Mutating a minibinder against a cat flea odorant-binding protein

One lysine stands out at this site on general odorant-binding protein 19d-like from Ctenocephalides felis. It sits on a target helix, where it meets aromatic rings, a leucine and an aspartate from a 64-residue minibinder. All structures and binding outcomes described here are computed rather than measured.

Target sequence: MKIFLVIGTLVALYSAAEAAKYTKEEAKEKLLQIGKDCAVETGASSDDIEKLLQKNIPDSKPGKCMINCVYKKLGVMKDGKYHPDAGIEVSAMVHEHDSELMEKVKKIATECDSEAKGEDECEIAAKAMECGVRMAKEHNLMDAIPI

Starting binder: SEEKVITAAIFLAIARKRYGKPAYELFKEDVDETLEQLEKIENLDNPDAIKALEVLKEMREEYG

Predicted starting complex, target first:
């Protein structure tokens, strides 16, 4: 698929920023579709899939690479690196009108940058997810996660 | 490939278990396609794939 189609879809969503882009349910549906494709792409096991849908970090390489696959499709992982600005933008698709929530999201995404490091992009993605979920729990934001 | 079909089936079954009947509406075409492909696999002996097959059959029957 051409990158222009993907970029055009994202631009259209951001251009309608004054109206909610996705409901939480629509975001869940899109994330589950991405998750299925990534489970297949990476060869994730049933245990990996169960852990990820429970928001737990799998120990296996395929499970961590499934996280990386999902994050790459969202732009959160790019060129082997974690991109906190992309995570903020993705969250805004659902929550842009909740400024208090978005300030917490910005803090979490930025602070997780220091933990999401290394040479293995699948490990980086797993660390980013671990940090993001942990901090969401600390801030009572688990209900904001669409899955 | 057979492994990709099995993985897709396992994902769909786990999603159904976690999210209930709304997951079928989301994945209706994928469930139908995956079932068709999974039923063509001879000597299916993966326990998770066997469980997924049963779940996918139930999903198709419940929502048509």
């Amino acid at each position: 698929m051409k990158i222009f189609l993907v970029i055009g879809t994202l631009v259209a969503l951001y251009s309608a920023a004054e109206a909610a882009k996705y409901t939480k349910e629509e975001a869940k549906e899109k994330l589950l579709q991405i998750g299925k494709d990534c489970a297949v792409e990476t060869g994730a096991s049933s245990d990996d899939i169960e852990k990820l849908l429970q928001k737990n970090i799998p120990d296996s390489k395929p499970g961590k690479c499934m996280i990386n696959c999902v994050y790459k499709k969202l732009g959160v992982m790019k060129d082997g690196k974690y991109h906190p600005d992309a995570g903020i933008e993705v969250s805004a698709m659902v929550h842009e009108h909740d400024s208090e929530l978005m300030e917490k999201v910005k803090k979490i995404a930025t602070e997780c940058d220091s933990e999401a490091k290394g040479e293995d992009e699948c490990e980086i993605a797993a660390k980013a997810m671990e940090c993001g979920v942990r901090m969401a729990k600390e801030h009572n934001l688990m209900d904001a996660i669409p899955i | 490939s057979e492994e990709k079909v099995i993985t897709a089936a396992i994902f769909l079954a786990i999603a159904r278990k976690r999210y209930g009947k709304p997951a079928y509406e989301l994945f209706k075409e994928d469930v139908d396609e995956t079932l068709e492909q999974l039923e063509k696999i001879e000597n299916l002996d993966n326990p998770d794939a066997i469980k997924a097959l049963e779940v996918l059959k139930e999903m198709r029957e419940e929502y048509g």

That lysine is target K36. From the binder's first helix, F11 rests against it and against target L32, G35, I49 and M66. From the second helix, F27 lies alongside the lysine and D30 forms a salt bridge with it, while D48 on the third helix reaches target S46. Each candidate mutates the best design so far, initially the starting binder. Residues belong to the binder unless marked as the target's.

Can you predict the consequence of F11D/I14M/Y19A for target engagement? Prediction: probably much weaker engagement. These first-helix mutations put a charge among the mostly nonpolar neighbours of F11, alter the side chain against target I49 and E50, and remove a ring from target K28 and L32. No reliable binding pose emerges.

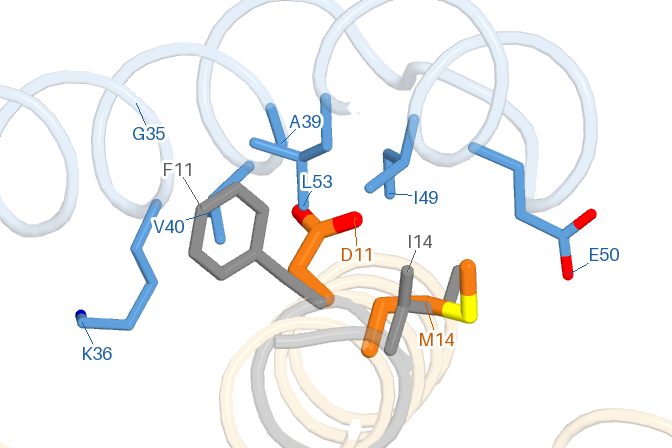
F11D and I14M overlaid on the earlier pose, with old side chains gray, new ones orange and target residues, including K36, I49 and E50, blue. Throughout, dashed lines are the polar contacts of just the one model drawn; some don't hold up in repeat predictions, and the text doesn't count them.

What happens to affinity when T7M/F11W/R18M is introduced? Prediction: affinity falls sharply. In the starting binder, T7 rests on target A39 and V40, and R18 hydrogen-bonds to the backbone of target L53. Methionine's side chain cannot donate that bond, and the larger residues at 7 and 11 may crowd the interface, but the new pose is too uncertain to tell.

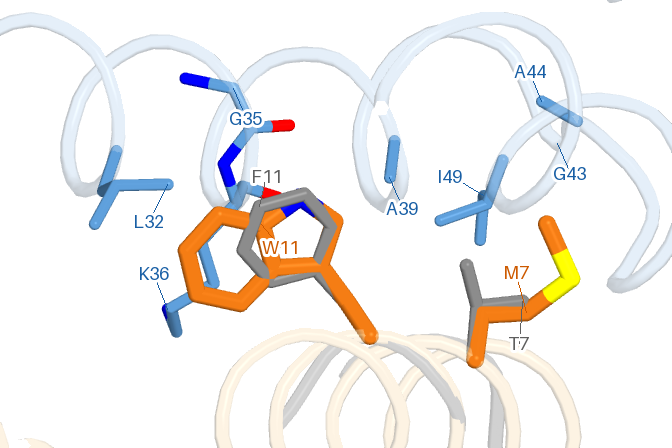
F11W and T7M with target L32, G35, K36, A39 and I49.

Weaker or stronger: the binder with F11N/R18S/L26E? Prediction: much weaker. The ring becomes a polar amide, serine is probably too short to reach target L53, and a negative charge replaces the second-helix leucine beside target E29, L32 and Q33. Any of these could explain why the binder cannot be placed reliably.

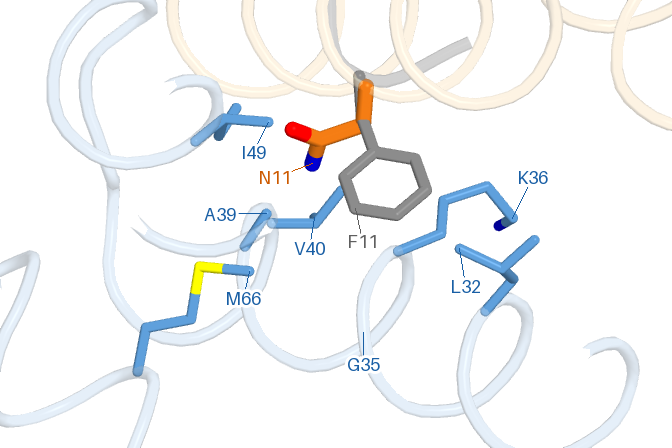
F11N overlaid on the earlier pose, with target L32, K36, I49 and M66.

What does F11G mean for target engagement? Prediction: probably much weaker engagement. Losing this one side chain is enough to leave no dependable pose. The ring likely fills the space over target G35, which has no side chain, and glycine may also loosen the binder's helix.

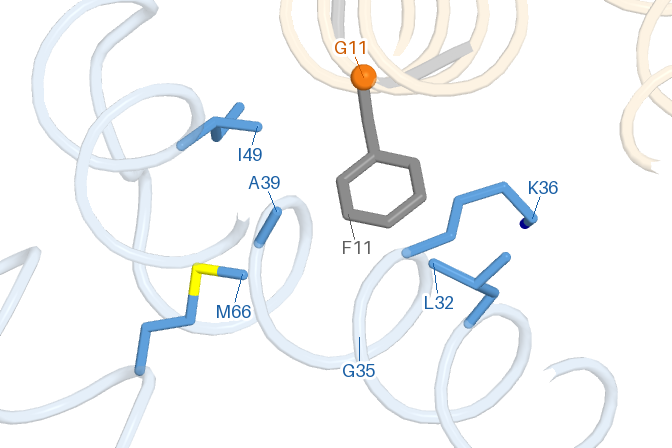
F11G overlaid on the earlier pose, with target L32, G35, I49 and M66.

What happens to affinity with R18K? Prediction: affinity holds about steady. Lysine keeps both the contact with target L53 and the hydrogen bond to its backbone, suggesting that either long donor serves. The close approach to the like charge of target K55 disappears without clear benefit, so R18 stays.

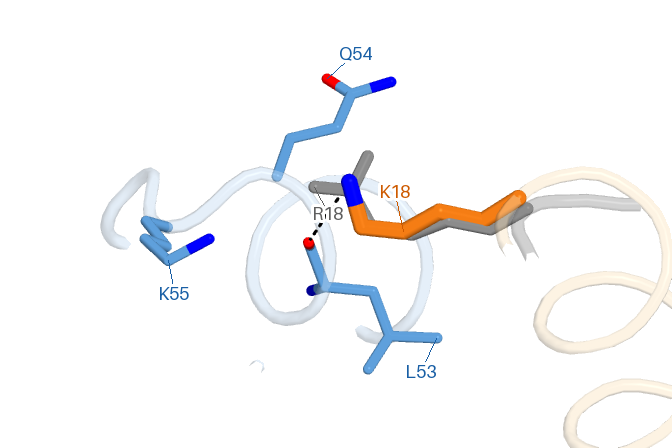
R18K with target L53, Q54 and K55.

Weaker or stronger: the binder with K4Y/T7I/F11L? Prediction: much weaker. K4 and T7 originally share target V40, and both change as the ring at 11 gives way to a smaller, branched side chain. No trustworthy pose results. Hydrophobic character alone may not ensure a fit along the first helix.

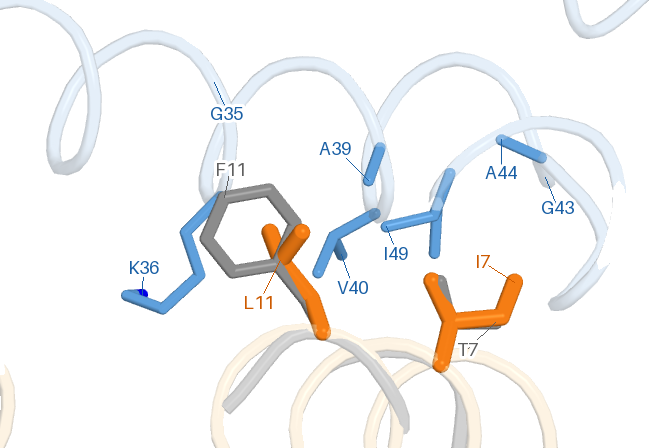
F11L and T7I overlaid on the earlier pose, with target G35, A39, V40 and I49.

Can you predict the effect of A8K on target engagement? Prediction: probably stronger engagement. The first-helix alanine only grazes target V40, whereas lysine lies against it, plausibly using its long hydrocarbon stem. Although L12 loses contact with target K36, this candidate becomes the best design so far, and A8K is carried forward.

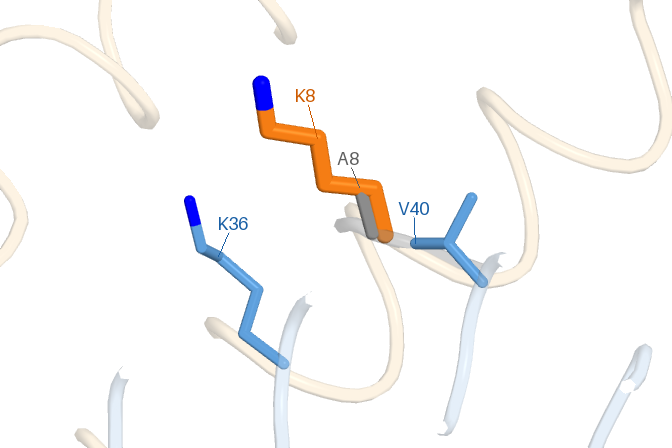
A8K with target K36 and V40.

What happens to affinity when K4V/Y19P/L26H is introduced? Prediction: affinity falls sharply. K4 touches target V40, while Y19 and L26 both cover target L32. Proline may distort the first helix and histidine may cover a leucine poorly, but without a credible pose the causes remain open.

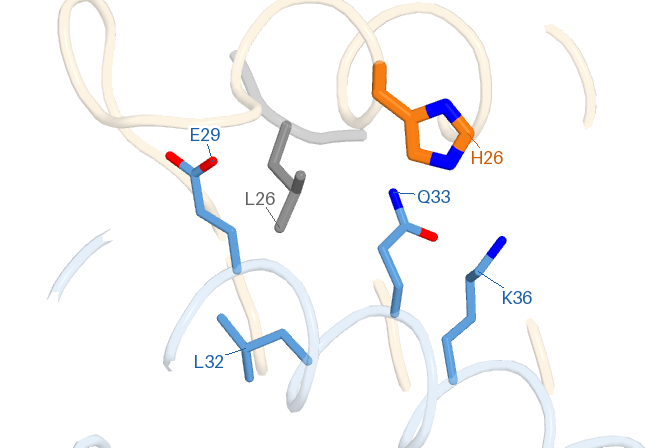
L26H overlaid on the earlier pose, with target E29, L32, Q33 and K36.

Weaker or stronger: the binder with F11L/L26V/F27N? Prediction: much weaker. Both rings beside target K36 disappear, and the side chain facing target E29, L32 and Q33 shortens. The binder's placement becomes uncertain, perhaps because its first and second helices lose nonpolar bulk together.

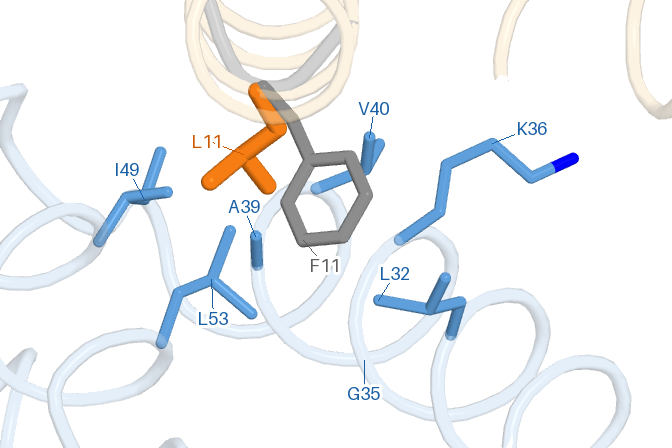
F11L overlaid on the earlier pose, with target G35, K36, I49 and L53.

What does F27I mean for target engagement? Prediction: probably weaker engagement. Phenylalanine spans target L32, Q33 and K36 from the second helix, while isoleucine merely brushes target Q33. The branched side chain appears to lack the ring's reach.

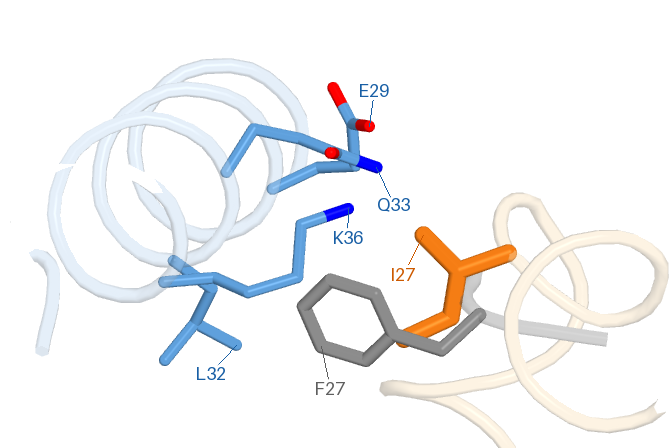
F27I with target E29, L32, Q33 and K36.

What happens to affinity with F27L? Prediction: affinity falls. Leucine keeps only target Q33. Y19 gains target I147, but L26 loses target L32 and Q33, and K8 loses target V40. Together with F27I, this suggests that the position needs a broad ring more than just a greasy side chain.

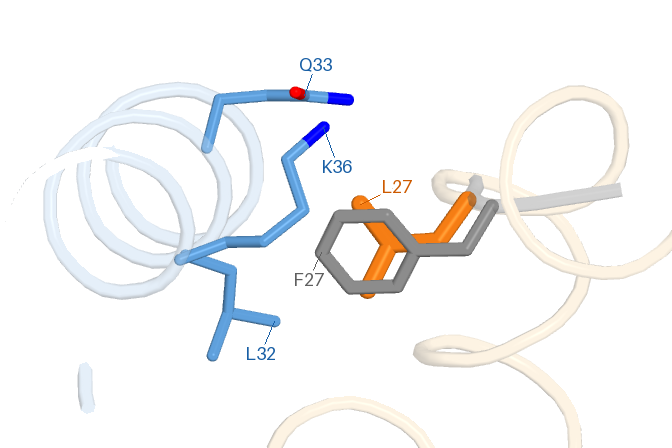
F27L with target L32, Q33 and K36.

Weaker or stronger: the binder with T7M/K8Y/L26K? Prediction: much weaker. The first helix actually gains contacts: M7 keeps target A39 and V40, Y8 and L12 pick up target K36, and Y19 reaches target I147 and hydrogen-bonds to the backbone of target L53. On the second helix, however, K26 retains only target E29, and F27 and D30 no longer nestle against target K36. Those losses may outweigh the gains, though no single mutation can be blamed.

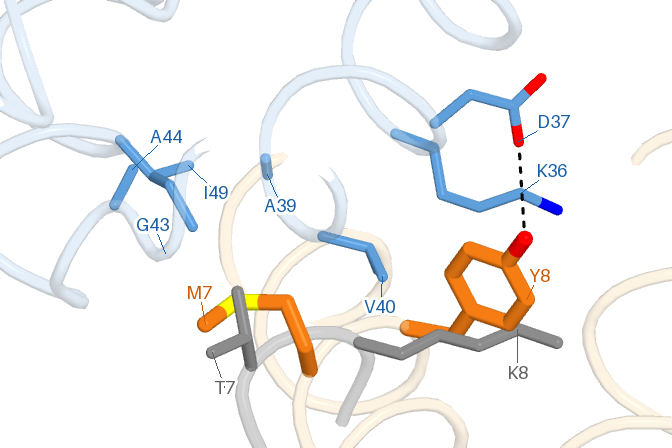
T7M and K8Y with target K36, A39 and V40.

Can you predict the consequence of I10H for target engagement? Prediction: probably little change in engagement. Histidine, like isoleucine, leans on target S46 from the first helix. This small polar neighbour seems to accept either, and I10 stays.

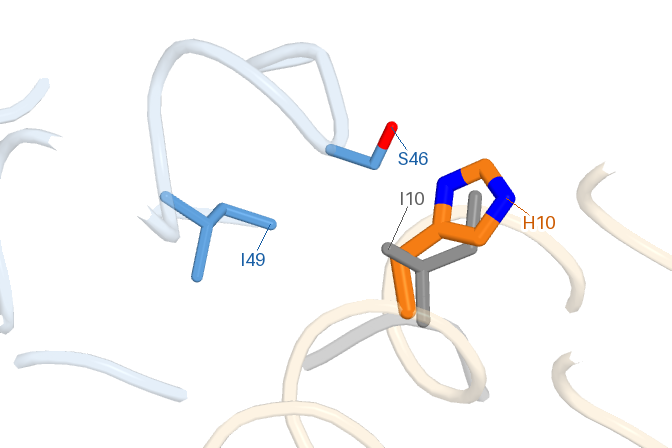
I10H with target S46 and I49.

What happens to affinity when T7E is introduced? Prediction: affinity falls sharply. Threonine fits against target A39 and V40, but glutamate yields no reliable pose. A likely reason is the cost of drawing a charge out of water beside nonpolar residues that cannot balance it.

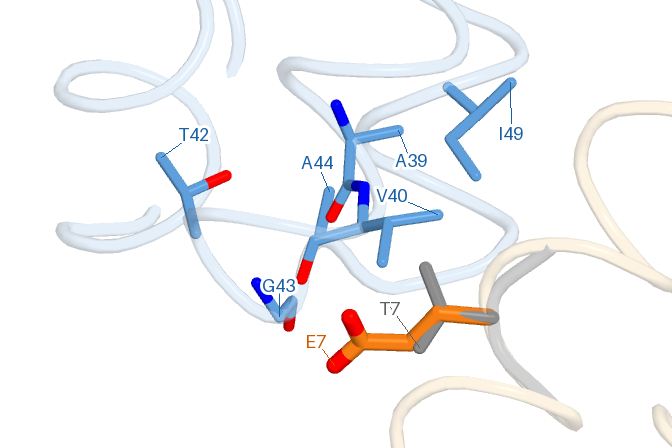
T7E overlaid on the earlier pose, with target A39, V40 and A44.

Weaker or stronger: the binder with T7E/I14L/D48L? Prediction: much weaker. Beyond position 7, this reshapes the side chain against target S46, I49 and E50 and removes the third-helix aspartate beside target S46. The pose is again uncertain. Since T7E alone is so costly, little can be learned about either leucine.

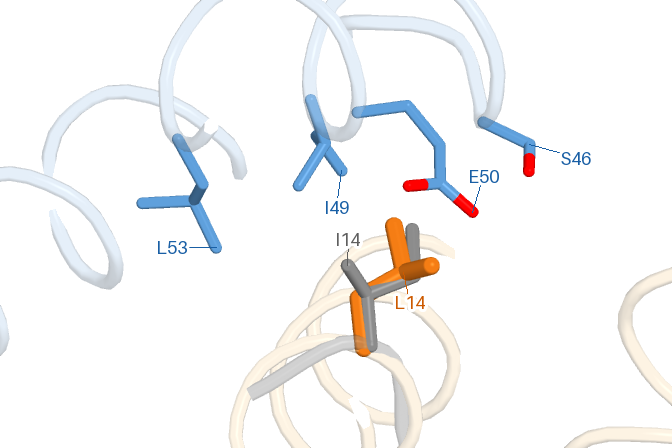
I14L overlaid on the earlier pose, with target S46, I49, E50 and L53.

What does A15V mean for target engagement? Prediction: probably stronger engagement. Alanine on the first helix just skims target L53, and valine lightly touches target L32 as well. The contacts are faint, but its extra methyl groups may help fill a gap between these leucines. A15V joins A8K in the best design so far.

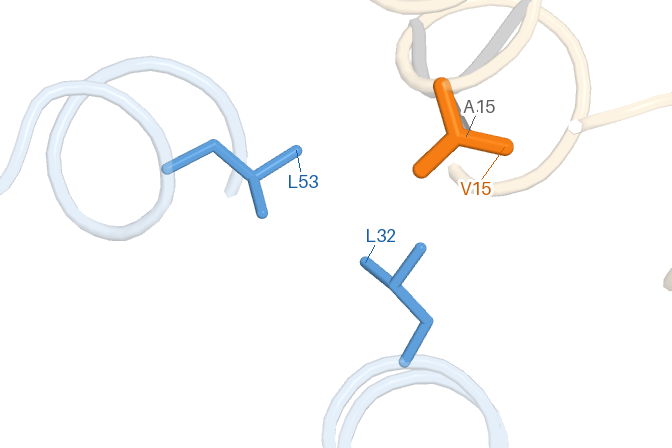
A15V with target L32 and L53.

What happens to affinity when T7E is introduced with V15 in place? Prediction: affinity falls sharply. The contacts with target A39 and V40 vanish, glutamate finds no lasting partner, and the binder shifts position. This again suggests that the patch is a poor home for a negative charge.

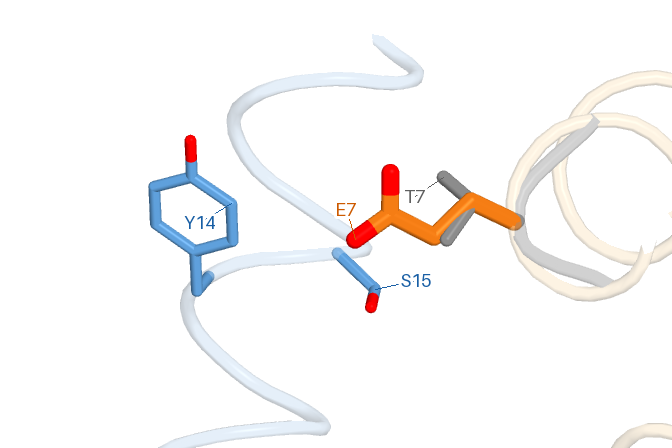
T7E with the old binder overlaid on the new pose, showing target Y14 and S15.

Weaker or stronger: the binder with I6K? Prediction: neither. This first-helix position makes no consistent contact with the target as isoleucine or as lysine, which probably explains its tolerance. The mutation is not kept.

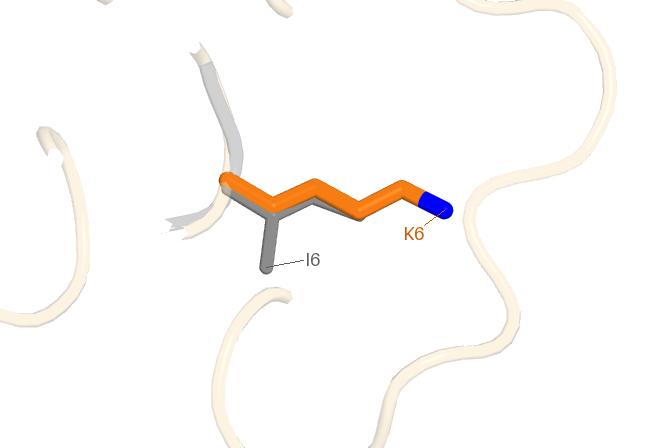
I6K, with no target residue close enough to draw.

Can you predict the consequence of R16L/E29D/K51I for target engagement? Prediction: probably stronger engagement. These positions lie on the first, second and third helices respectively, and none holds a contact with the target before or after. F11 gains target A39, but the contacts do not really explain the result. The mutations might stabilize the binder's own fold, and all three are kept without individual credit.

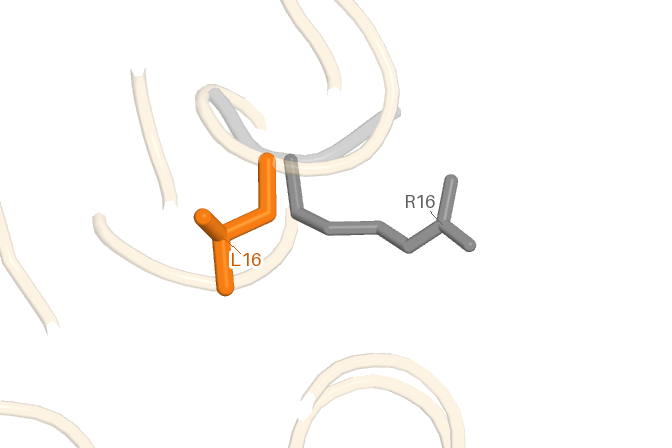
R16L, with no target residue close enough to draw.

The best design overall carries A8K/A15V/R16L/E29D/K51I. It is predicted to bind far better than the starting binder, and its interface is modelled with confidence.

Final binder: SEEKVITKAIFLAIVLKRYGKPAYELFKDDVDETLEQLEKIENLDNPDAIIALEVLKEMREEYG

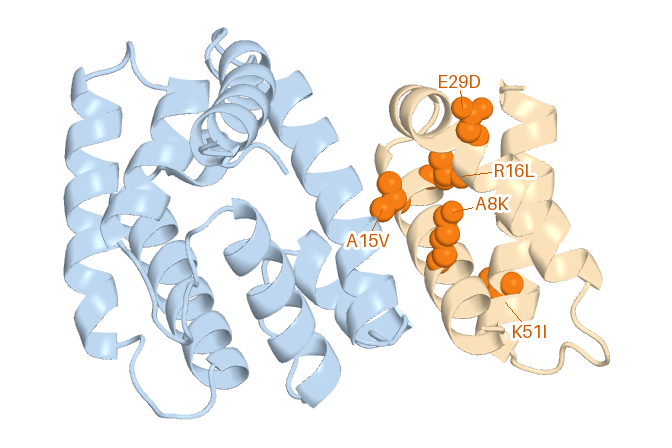
The whole final complex, with the target pale blue, the binder pale orange and side chains that differ from the start as orange spheres.

For this target, the predictions favor phenylalanine at 11 and 27, flanking target K36, with D30 supplying a salt bridge. F11 also covers target G35, A39 and I49, and every candidate replacing it fares far worse, although only glycine is tested alone. F27 covers target L32 and Q33 with L26, and neither isoleucine nor leucine matches its ring. I14, Y19 and L26 extend the contact surface, but they change only in combinations, so their individual needs are less certain.

Around this core, the predictions favor a compact, uncharged threonine at 7, a lysine at 8 long enough to reach target V40, and a valine at 15 against target L32. Arginine or lysine at 18 can donate to the backbone of target L53, and positions 6 and 10 show some latitude. The predictions argue against shrinking the phenylalanines, placing glutamate beside target A39 and V40, or gaining first-helix contacts at the expense of the second helix.